Lecture notes: a minibinder for a phage tail terminator-like protein from Pseudomonas

The target is a phage tail terminator-like protein from Pseudomonas; the chain shown may be one domain of it. Target sequence: MSELKVNAALVSAYLATGIIPQARTAFEGVTFEPKAGQTWARLTNLISYREKVGMASGDSSEVGGILQIDLRYPKGVGTGPMLADADTLMRLFDPPKALIYEGQKVKIRRVQRRAISVEDIWQTVSVDVYYWANIVQP

The binder is a 94-residue minibinder built from helices. Starting binder sequence: DQYEFYARIYVEAIAERIKTALETGNEAKLREVMAEYAEFVPKARKKVEKLLKKAEEEGDEEGIAIYEKFKRAADALERAIEELKKEGVFPDSQ

In silico complex, binder last:
Amino acid sequence: MSELKVNAALVSAYLATGIIPQARTAFEGVTFEPKAGQTWARLTNLISYREKVGMASGDSSEVGGILQIDLRYPKGVGTGPMLADADTLMRLFDPPKALIYEGQKVKIRRVQRRAISVEDIWQTVSVDVYYWANIVQP
Amino acid sequence: DQYEFYARIYVEAIAERIKTALETGNEAKLREVMAEYAEFVPKARKKVEKLLKKAEEEGDEEGIAIYEKFKRAADALERAIEELKKEGVFPDSQ
Repeated sequence: MSELKVNAALVSAYLATGIIPQARTAFEGVTFEPKAGQTWARLTNLISYREKVGMASGDSSEVGGILQIDLRYPKGVGTGPMLADADTLMRLFDPPKALIYEGQKVKIRRVQRRAISVEDIWQTVSVDVYYWANIVQP
Repeated sequence: DQYEFYARIYVEAIAERIKTALETGNEAKLREVMAEYAEFVPKARKKVEKLLKKAEEEGDEEGIAIYEKFKRAADALERAIEELKKEGVFPDSQ
């Protein structure tokens, strides 16, 4: 439940940028097929740890991880648009940053852009969003 | 499959993008997001409704609840857009 809201907070922030619509975004657990010639994105939420933090009644857990955002562009169109979109994500997630979704707070530790790569027919830039959140289990 | 969950989040994101475009006077962004709304929401309602029928047949209470949350968000956005059209806020009368 709380981990779902952590994911929702991250995805909501991404979708609010409008850089790539949901229809051209590959989400975990949702079927997606990219079309040649169209920009698209893949979001992967890599949970790194979950640790209890406290002994009191109503104990919380700290969860942390990386939201990996891969932006895919048709190769050969130059790097300006893809770097602009990556910069939009970098500014959005620049710490100190707190996201809130239905009462769940998610804090951003850092954001990092990876080097542009070319794979098959795509040129790709990735933005890694390092986050953490306190969640409470009933 | 979590399609309904992401569809609801996208409806909420569309609402925020409309609000931002209006607040900043960005007509190009407003036109873009309204096109996304018009393309996405009718298709999403149809797909989610099909998934609701399957959830009802299988007694999947979680699936029914997810449908209801999506429907509530989509209905709220539709109402907000209709109110804005009545106020003459949208440039889509071109």

Nothing described here was made or tested in a laboratory: the structures and the effects on binding are all computed predictions.

The site on the target combined a helical face, lined by L4, N7, A8, V11, S12, L15 and A16, with loop residues G18, P21, Q22, A23 and F27 to V30, and with Y101 and E102 nearby. Much of it was greasy, with a few polar groups at its edges. The starting binder met it mainly with helix 1. Binder F5 and I9 lay against the target helix, Y6 reached V11, F27 and V30 and hydrogen-bonded to N7, and Y10 covered L15, P21 and Q22. Binder R8 formed a salt bridge with target E102, E12 hydrogen-bonded to Y101, A13 sat against L15, and R17 lay over A16 and G18. From helix 2, F40 touched Q22. Each mutant below was compared with the incumbent, the best design up to that point.

Introducing E36→L into the binder was predicted to decrease its affinity for the target. E36 sat on helix 2 and made only slight contact with target P21. With leucine there, the model could not place the complex with confidence. Leucine removed a negative charge, which may have mattered, but so slight a contact does not really explain the result. The starting design remained the incumbent.

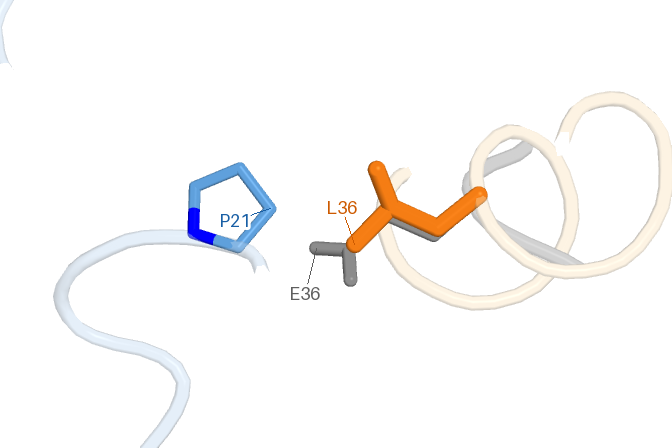
Close-up of E36→L with target P21, the old side chain in gray, the new one in orange and the target in blue. Only one of the repeated predictions is pictured each time, with dashes for its possible hydrogen bonds; only those that persist from model to model count as bonds in the text.

The R17→E mutant was predicted to lose affinity for the target. In the incumbent, R17, toward the end of helix 1, lay against target A16 and G18. The glutamate version had no reliably predicted placement. Glutamate is shorter than arginine and carries the opposite charge, so it probably could not replace the long side chain's coverage. The incumbent was kept.

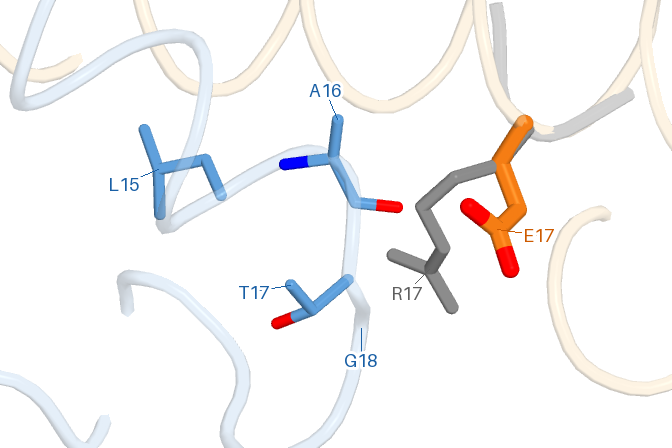
Close-up of R17→E, laid onto the earlier design's pose, with target L15, A16, T17 and G18.

The E36→Y mutant's binding to the target was predicted to underperform the incumbent. This was the helix 2 position near P21 again, now with a large aromatic ring in place of the acid. Once more the predicted complex was not confidently defined. Tyrosine, like leucine, lacks glutamate's negative charge, and that shared loss is a possible reason, though the incumbent's contacts do not show why the charge would be needed. The starting design stayed in place.

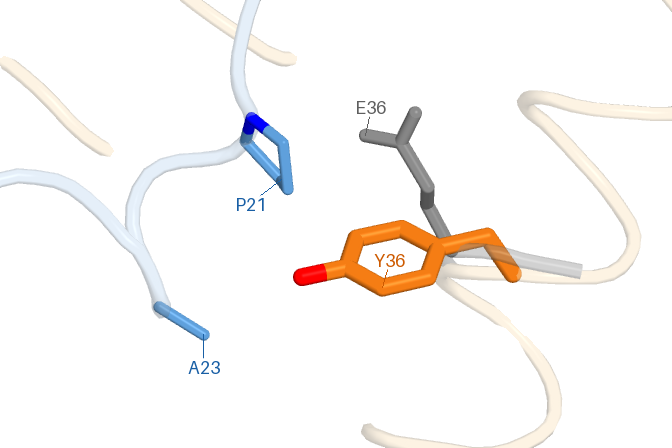
Close-up of E36→Y, laid onto the earlier design's pose, with target P21 and A23.

Introducing I9→L into the binder was predicted to increase its affinity for the target. I9 sat mid-interface on helix 1, against target A8, V11 and S12. Leucine kept A8 and V11, gave up S12 and reached Y101 instead, while binder Q2 came to rest on G29. The two side chains are equally greasy but differently branched, so the gain probably came from a better fit of shape. This mutant became the incumbent.

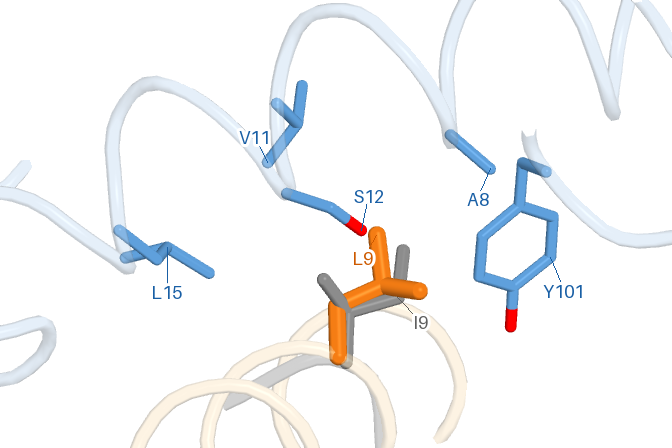
Close-up of I9→L with target A8, V11, S12, L15 and Y101.

The Y6→F + R8→W mutant was predicted to lose a great deal of affinity for the target. In the incumbent, Y6 hydrogen-bonded to N7 while lying against V11, F27 and V30; R8 hydrogen-bonded to Y101 and held its salt bridge with E102. The double mutant had no trustworthy predicted pose. Phenylalanine lacks tyrosine's hydroxyl and tryptophan lacks arginine's positive charge, so both polar links were probably lost, but the pair cannot be separated here. The I9→L design remained the incumbent.

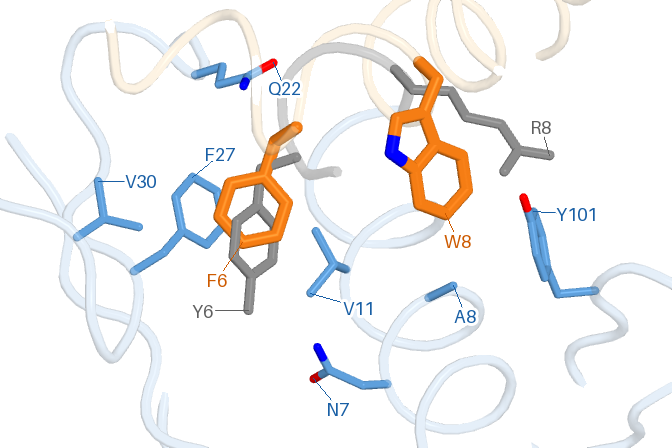
Close-up of Y6→F + R8→W with target N7, A8, V11, Q22, F27, V30 and Y101.

The A7→G + E32→R mutant's predicted binding to the target paralleled that of the incumbent. A7, on helix 1, had only grazed Q22, and glycine did the same. E32, on helix 2, had no steady contact; its arginine replacement hydrogen-bonded to the backbone of target G18 and I19. Binder K69 also gained a salt bridge with E102, while F40 lost Q22. The new polar contacts may have been offset by that loss. The incumbent was not replaced.

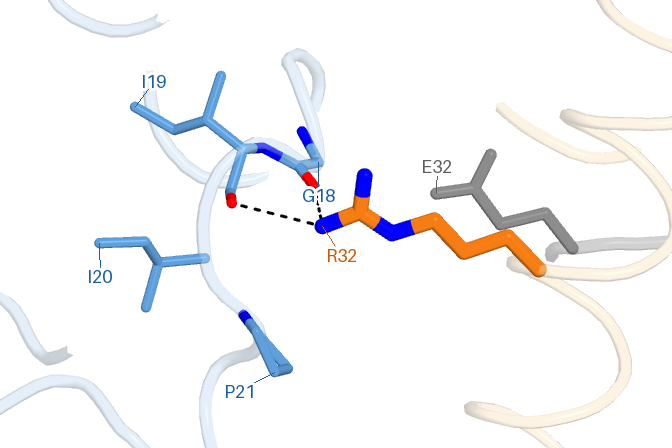
Close-up of E32→R with target G18, I19, I20 and P21.

Introducing R8→M + E82→R into the binder was predicted to leave its affinity for the target about unchanged. Methionine at position 8 cannot form a salt bridge, and it only skimmed Y101. Position 82, on helix 3, had no steady contact before or after. Binder K69, however, now paired with E102, and this substitute positive charge may have compensated for the loss of R8. The incumbent carried on.

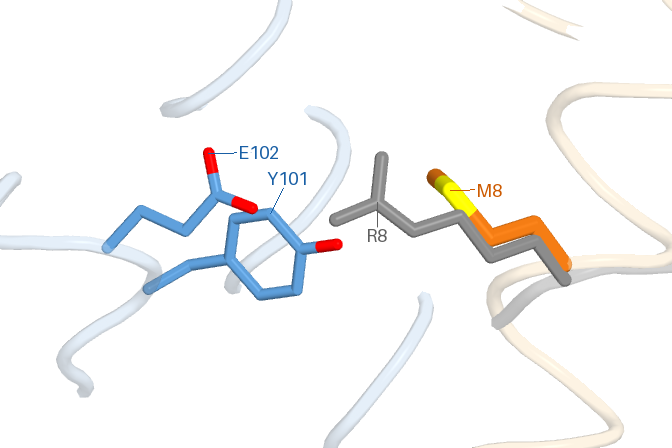
Close-up of R8→M with target Y101 and E102.

The E16→F + F40→D mutant was predicted to gain affinity for the target. E16, on helix 1, had made no steady contact; phenylalanine there lay against target A16. On helix 2, F40 had rested on Q22, whereas D40 merely brushed P21. A greasy ring against an alanine is a plausible source of the gain, but the two mutations were made together and neither can claim it alone. Both were carried forward in the new incumbent.

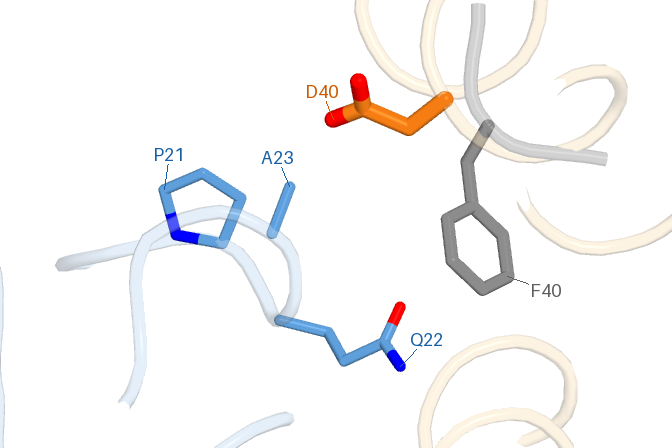
Close-up of F40→D with target P21, Q22 and A23.

The Q2→N mutant's binding to the target was predicted to be on a par with the incumbent's. Q2, in the loop before helix 1, had lightly touched G29 and V30. Asparagine, one carbon shorter but still an amide, lightly touched E28, G29 and V30, while Y10 lost its contact with P21. Such similar chemistry at the rim probably had little to change. The incumbent stayed.

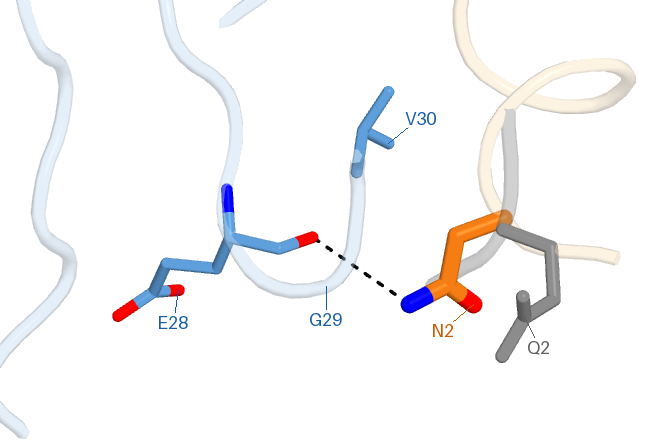
Close-up of Q2→N with target E28, G29 and V30.

Introducing Y6→F + E36→K into the binder was predicted to decrease its affinity for the target by a wide margin. Y6 still held N7 by a hydrogen bond and covered V11, F27 and V30; E36 still sat lightly by P21. No dependable pose emerged for the mutant. Phenylalanine keeps the ring but not the hydroxyl, so losing the link to N7 is a likely contributor, though the charge reversal at position 36 may have added to the damage. The incumbent was retained.

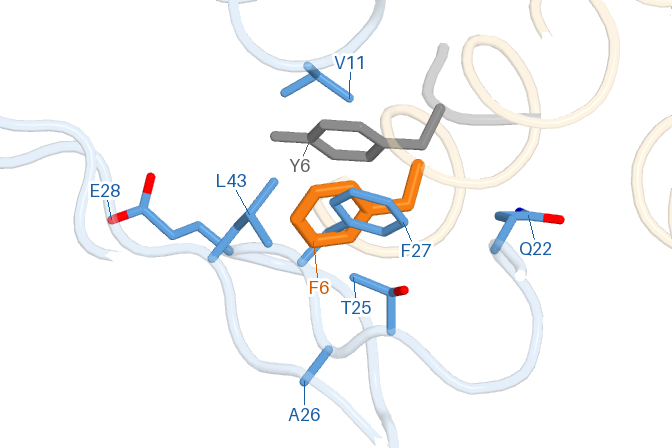
Close-up of Y6→F, laid onto the earlier design's pose, with target V11, Q22, T25, A26, F27, E28 and L43.

The A7→L + L9→D mutant was predicted to lose affinity for the target, and heavily. L9 had been lying on A8, V11 and Y101, with A7 at the edge near Q22. The mutant's placement was left uncertain. A charged aspartate is poorly suited to the greasy surface of A8 and V11, which probably hurt, but the larger side chain at position 7 may have contributed too. Neither mutation was kept.

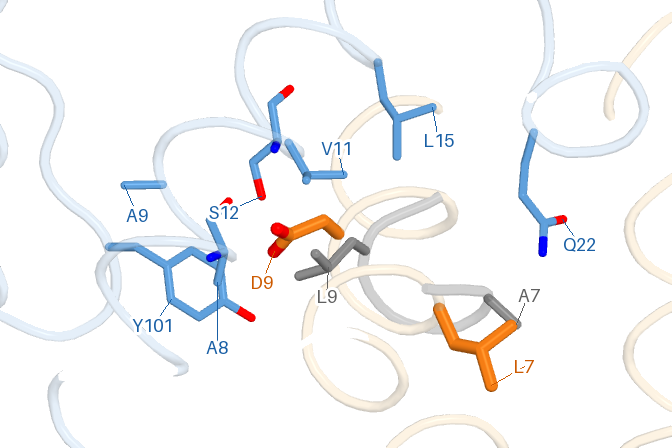
Close-up of A7→L + L9→D, laid onto the earlier design's pose, with target A8, A9, V11, S12, L15, Q22 and Y101.

The Q2→N + A13→V mutant's binding to the target was predicted to fall far below the incumbent's. N2 hydrogen-bonded to the backbone of E28 and lay on G29. At position 13 on helix 1, alanine had touched only L15, while valine touched S12, L15 and A16. Yet Y10 lost P21, F16 lost A16 and R17 lost G18. Since Q2→N alone had been about neutral in this same incumbent, the fall points to A13→V, or to the pairing; valine's extra bulk may have pushed its neighbors off the surface. The incumbent held.

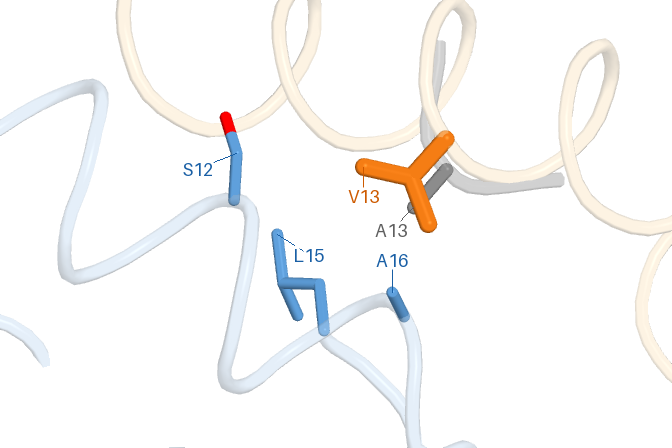
Close-up of A13→V with target S12, L15 and A16.

Introducing A7→S + V48→A into the binder was predicted to increase its affinity for the target. A7 had only grazed Q22; serine, still small, formed a hydrogen bond with it. Position 48, on helix 2, had no steady target contact with either residue. The new hydrogen bond is the visible candidate for the gain, but a contribution from V48→A cannot be excluded. The double mutant became the incumbent.

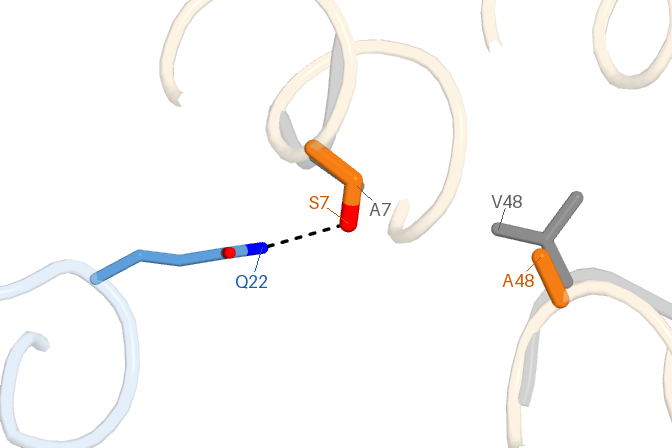
Close-up of A7→S + V48→A with target Q22.

The Y10→S + R17→I mutant was predicted to lose much of its affinity for the target. Y10 had covered L15, P21 and Q22, and R17 had lain on A16 and G18, both from helix 1. The mutant could not be placed convincingly. Serine and isoleucine are each smaller than the residues they replaced, so coverage was probably lost at both points, in shares that cannot be divided. The incumbent was unchanged.

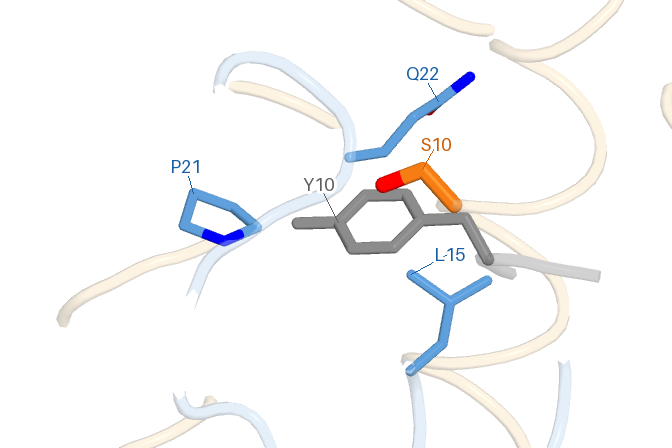
Close-up of Y10→S, laid onto the earlier design's pose, with target L15, P21 and Q22.

The F16→Q + R17→G mutant's binding to the target was predicted to fall well short of the incumbent's. F16 had rested on A16, and R17 on A16 and G18. After the change no clear pose was predicted. Glutamine is polar where the ring was greasy, and glycine has no side chain at all, so the cover over A16 was probably stripped away. The separate costs remain unknown. The incumbent survived intact.

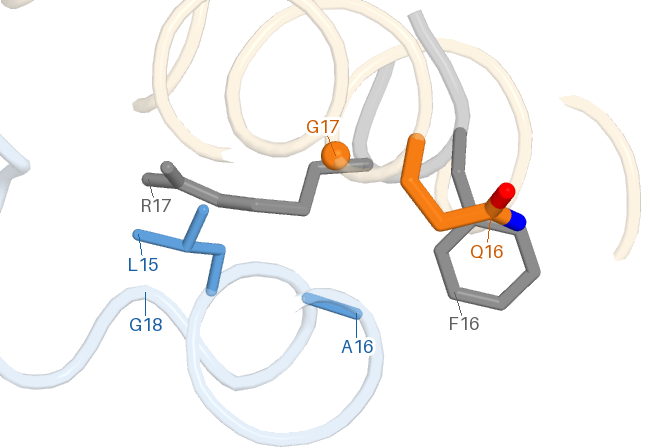
Close-up of F16→Q + R17→G, laid onto the earlier design's pose, with target L15, A16 and G18.

Introducing Q2→N + E4→L into the binder was predicted to leave its affinity for the target about unchanged. N2 hydrogen-bonded to the backbone of E28. Position 4, at the start of helix 1, had no steady contact as glutamate or as leucine, and R8 lost its hydrogen bond to Y101. The small gain and small loss may have cancelled. The incumbent was not displaced.

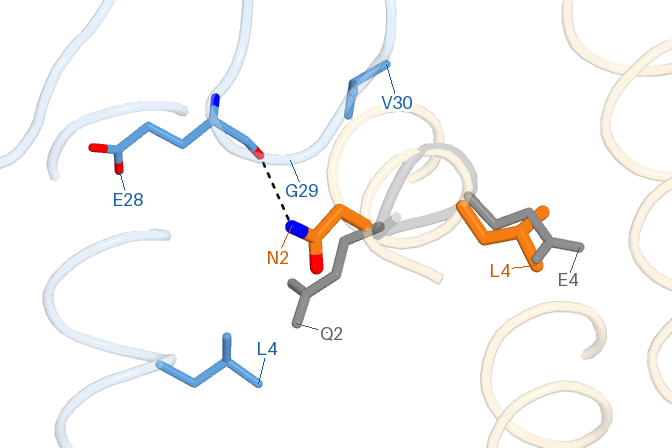
Close-up of Q2→N + E4→L with target L4, E28, G29 and V30.

The best design overall was therefore the A7→S + V48→A mutant, which also carried I9→L, E16→F and F40→D. It was predicted to bind far better than the starting design, with a confidently modelled interface. Final binder sequence: DQYEFYSRLYVEAIAFRIKTALETGNEAKLREVMAEYAEDVPKARKKAEKLLKKAEEEGDEEGIAIYEKFKRAADALERAIEELKKEGVFPDSQ

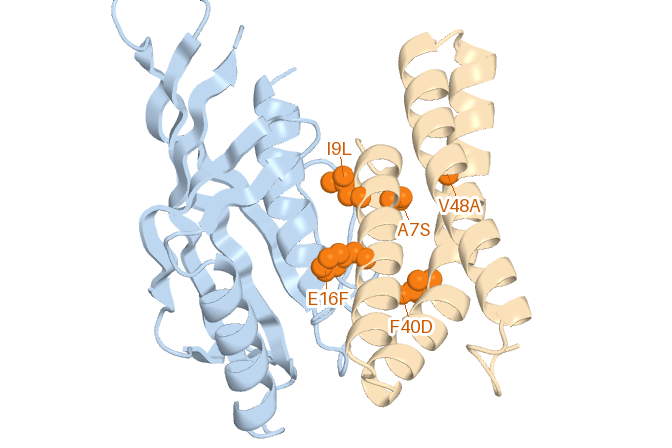
The whole final complex, target pale blue and binder pale orange, with the side chains that differ from the start as orange spheres.

What the predictions favored for this target was a binder helix that is greasy in the middle and polar at selected points. Position 9 wants a greasy side chain against target A8 and V11, with leucine preferred to isoleucine; aspartate there, tried alongside A7→L, went with a large loss. Position 6 appears to want tyrosine, whose ring covers V11, F27 and V30 while it hydrogen-bonds to N7: both mutants with phenylalanine fell far, though each carried a second mutation. Y10 probably matters for covering L15, P21 and Q22, but it was tested only together with R17.

Position 13 seems to need something as small as alanine beside L15. Position 7 also suits a small residue, and serine can add a hydrogen bond to Q22. Phenylalanine at 16 looks useful over A16, although its gain came with F40→D. Arginine at 17 is better supported: glutamate alone was worse, and the mutants with isoleucine or glycine fell far. A positive charge near E102 is sensible, but R8 need not be its only source, since K69 could take over. F5 on L4 and A8, and E12 with Y101, were never varied, so they are best kept by default.

Away from the center, Q2 tolerated asparagine. E36 is best left alone: leucine and tyrosine each did worse there, and lysine was in a mutant that fell far, for reasons the contacts do not make plain. Above all, the predictions advise against burying charge against the greasy helix, adding bulk at position 13, or trimming the large side chains that cover the target.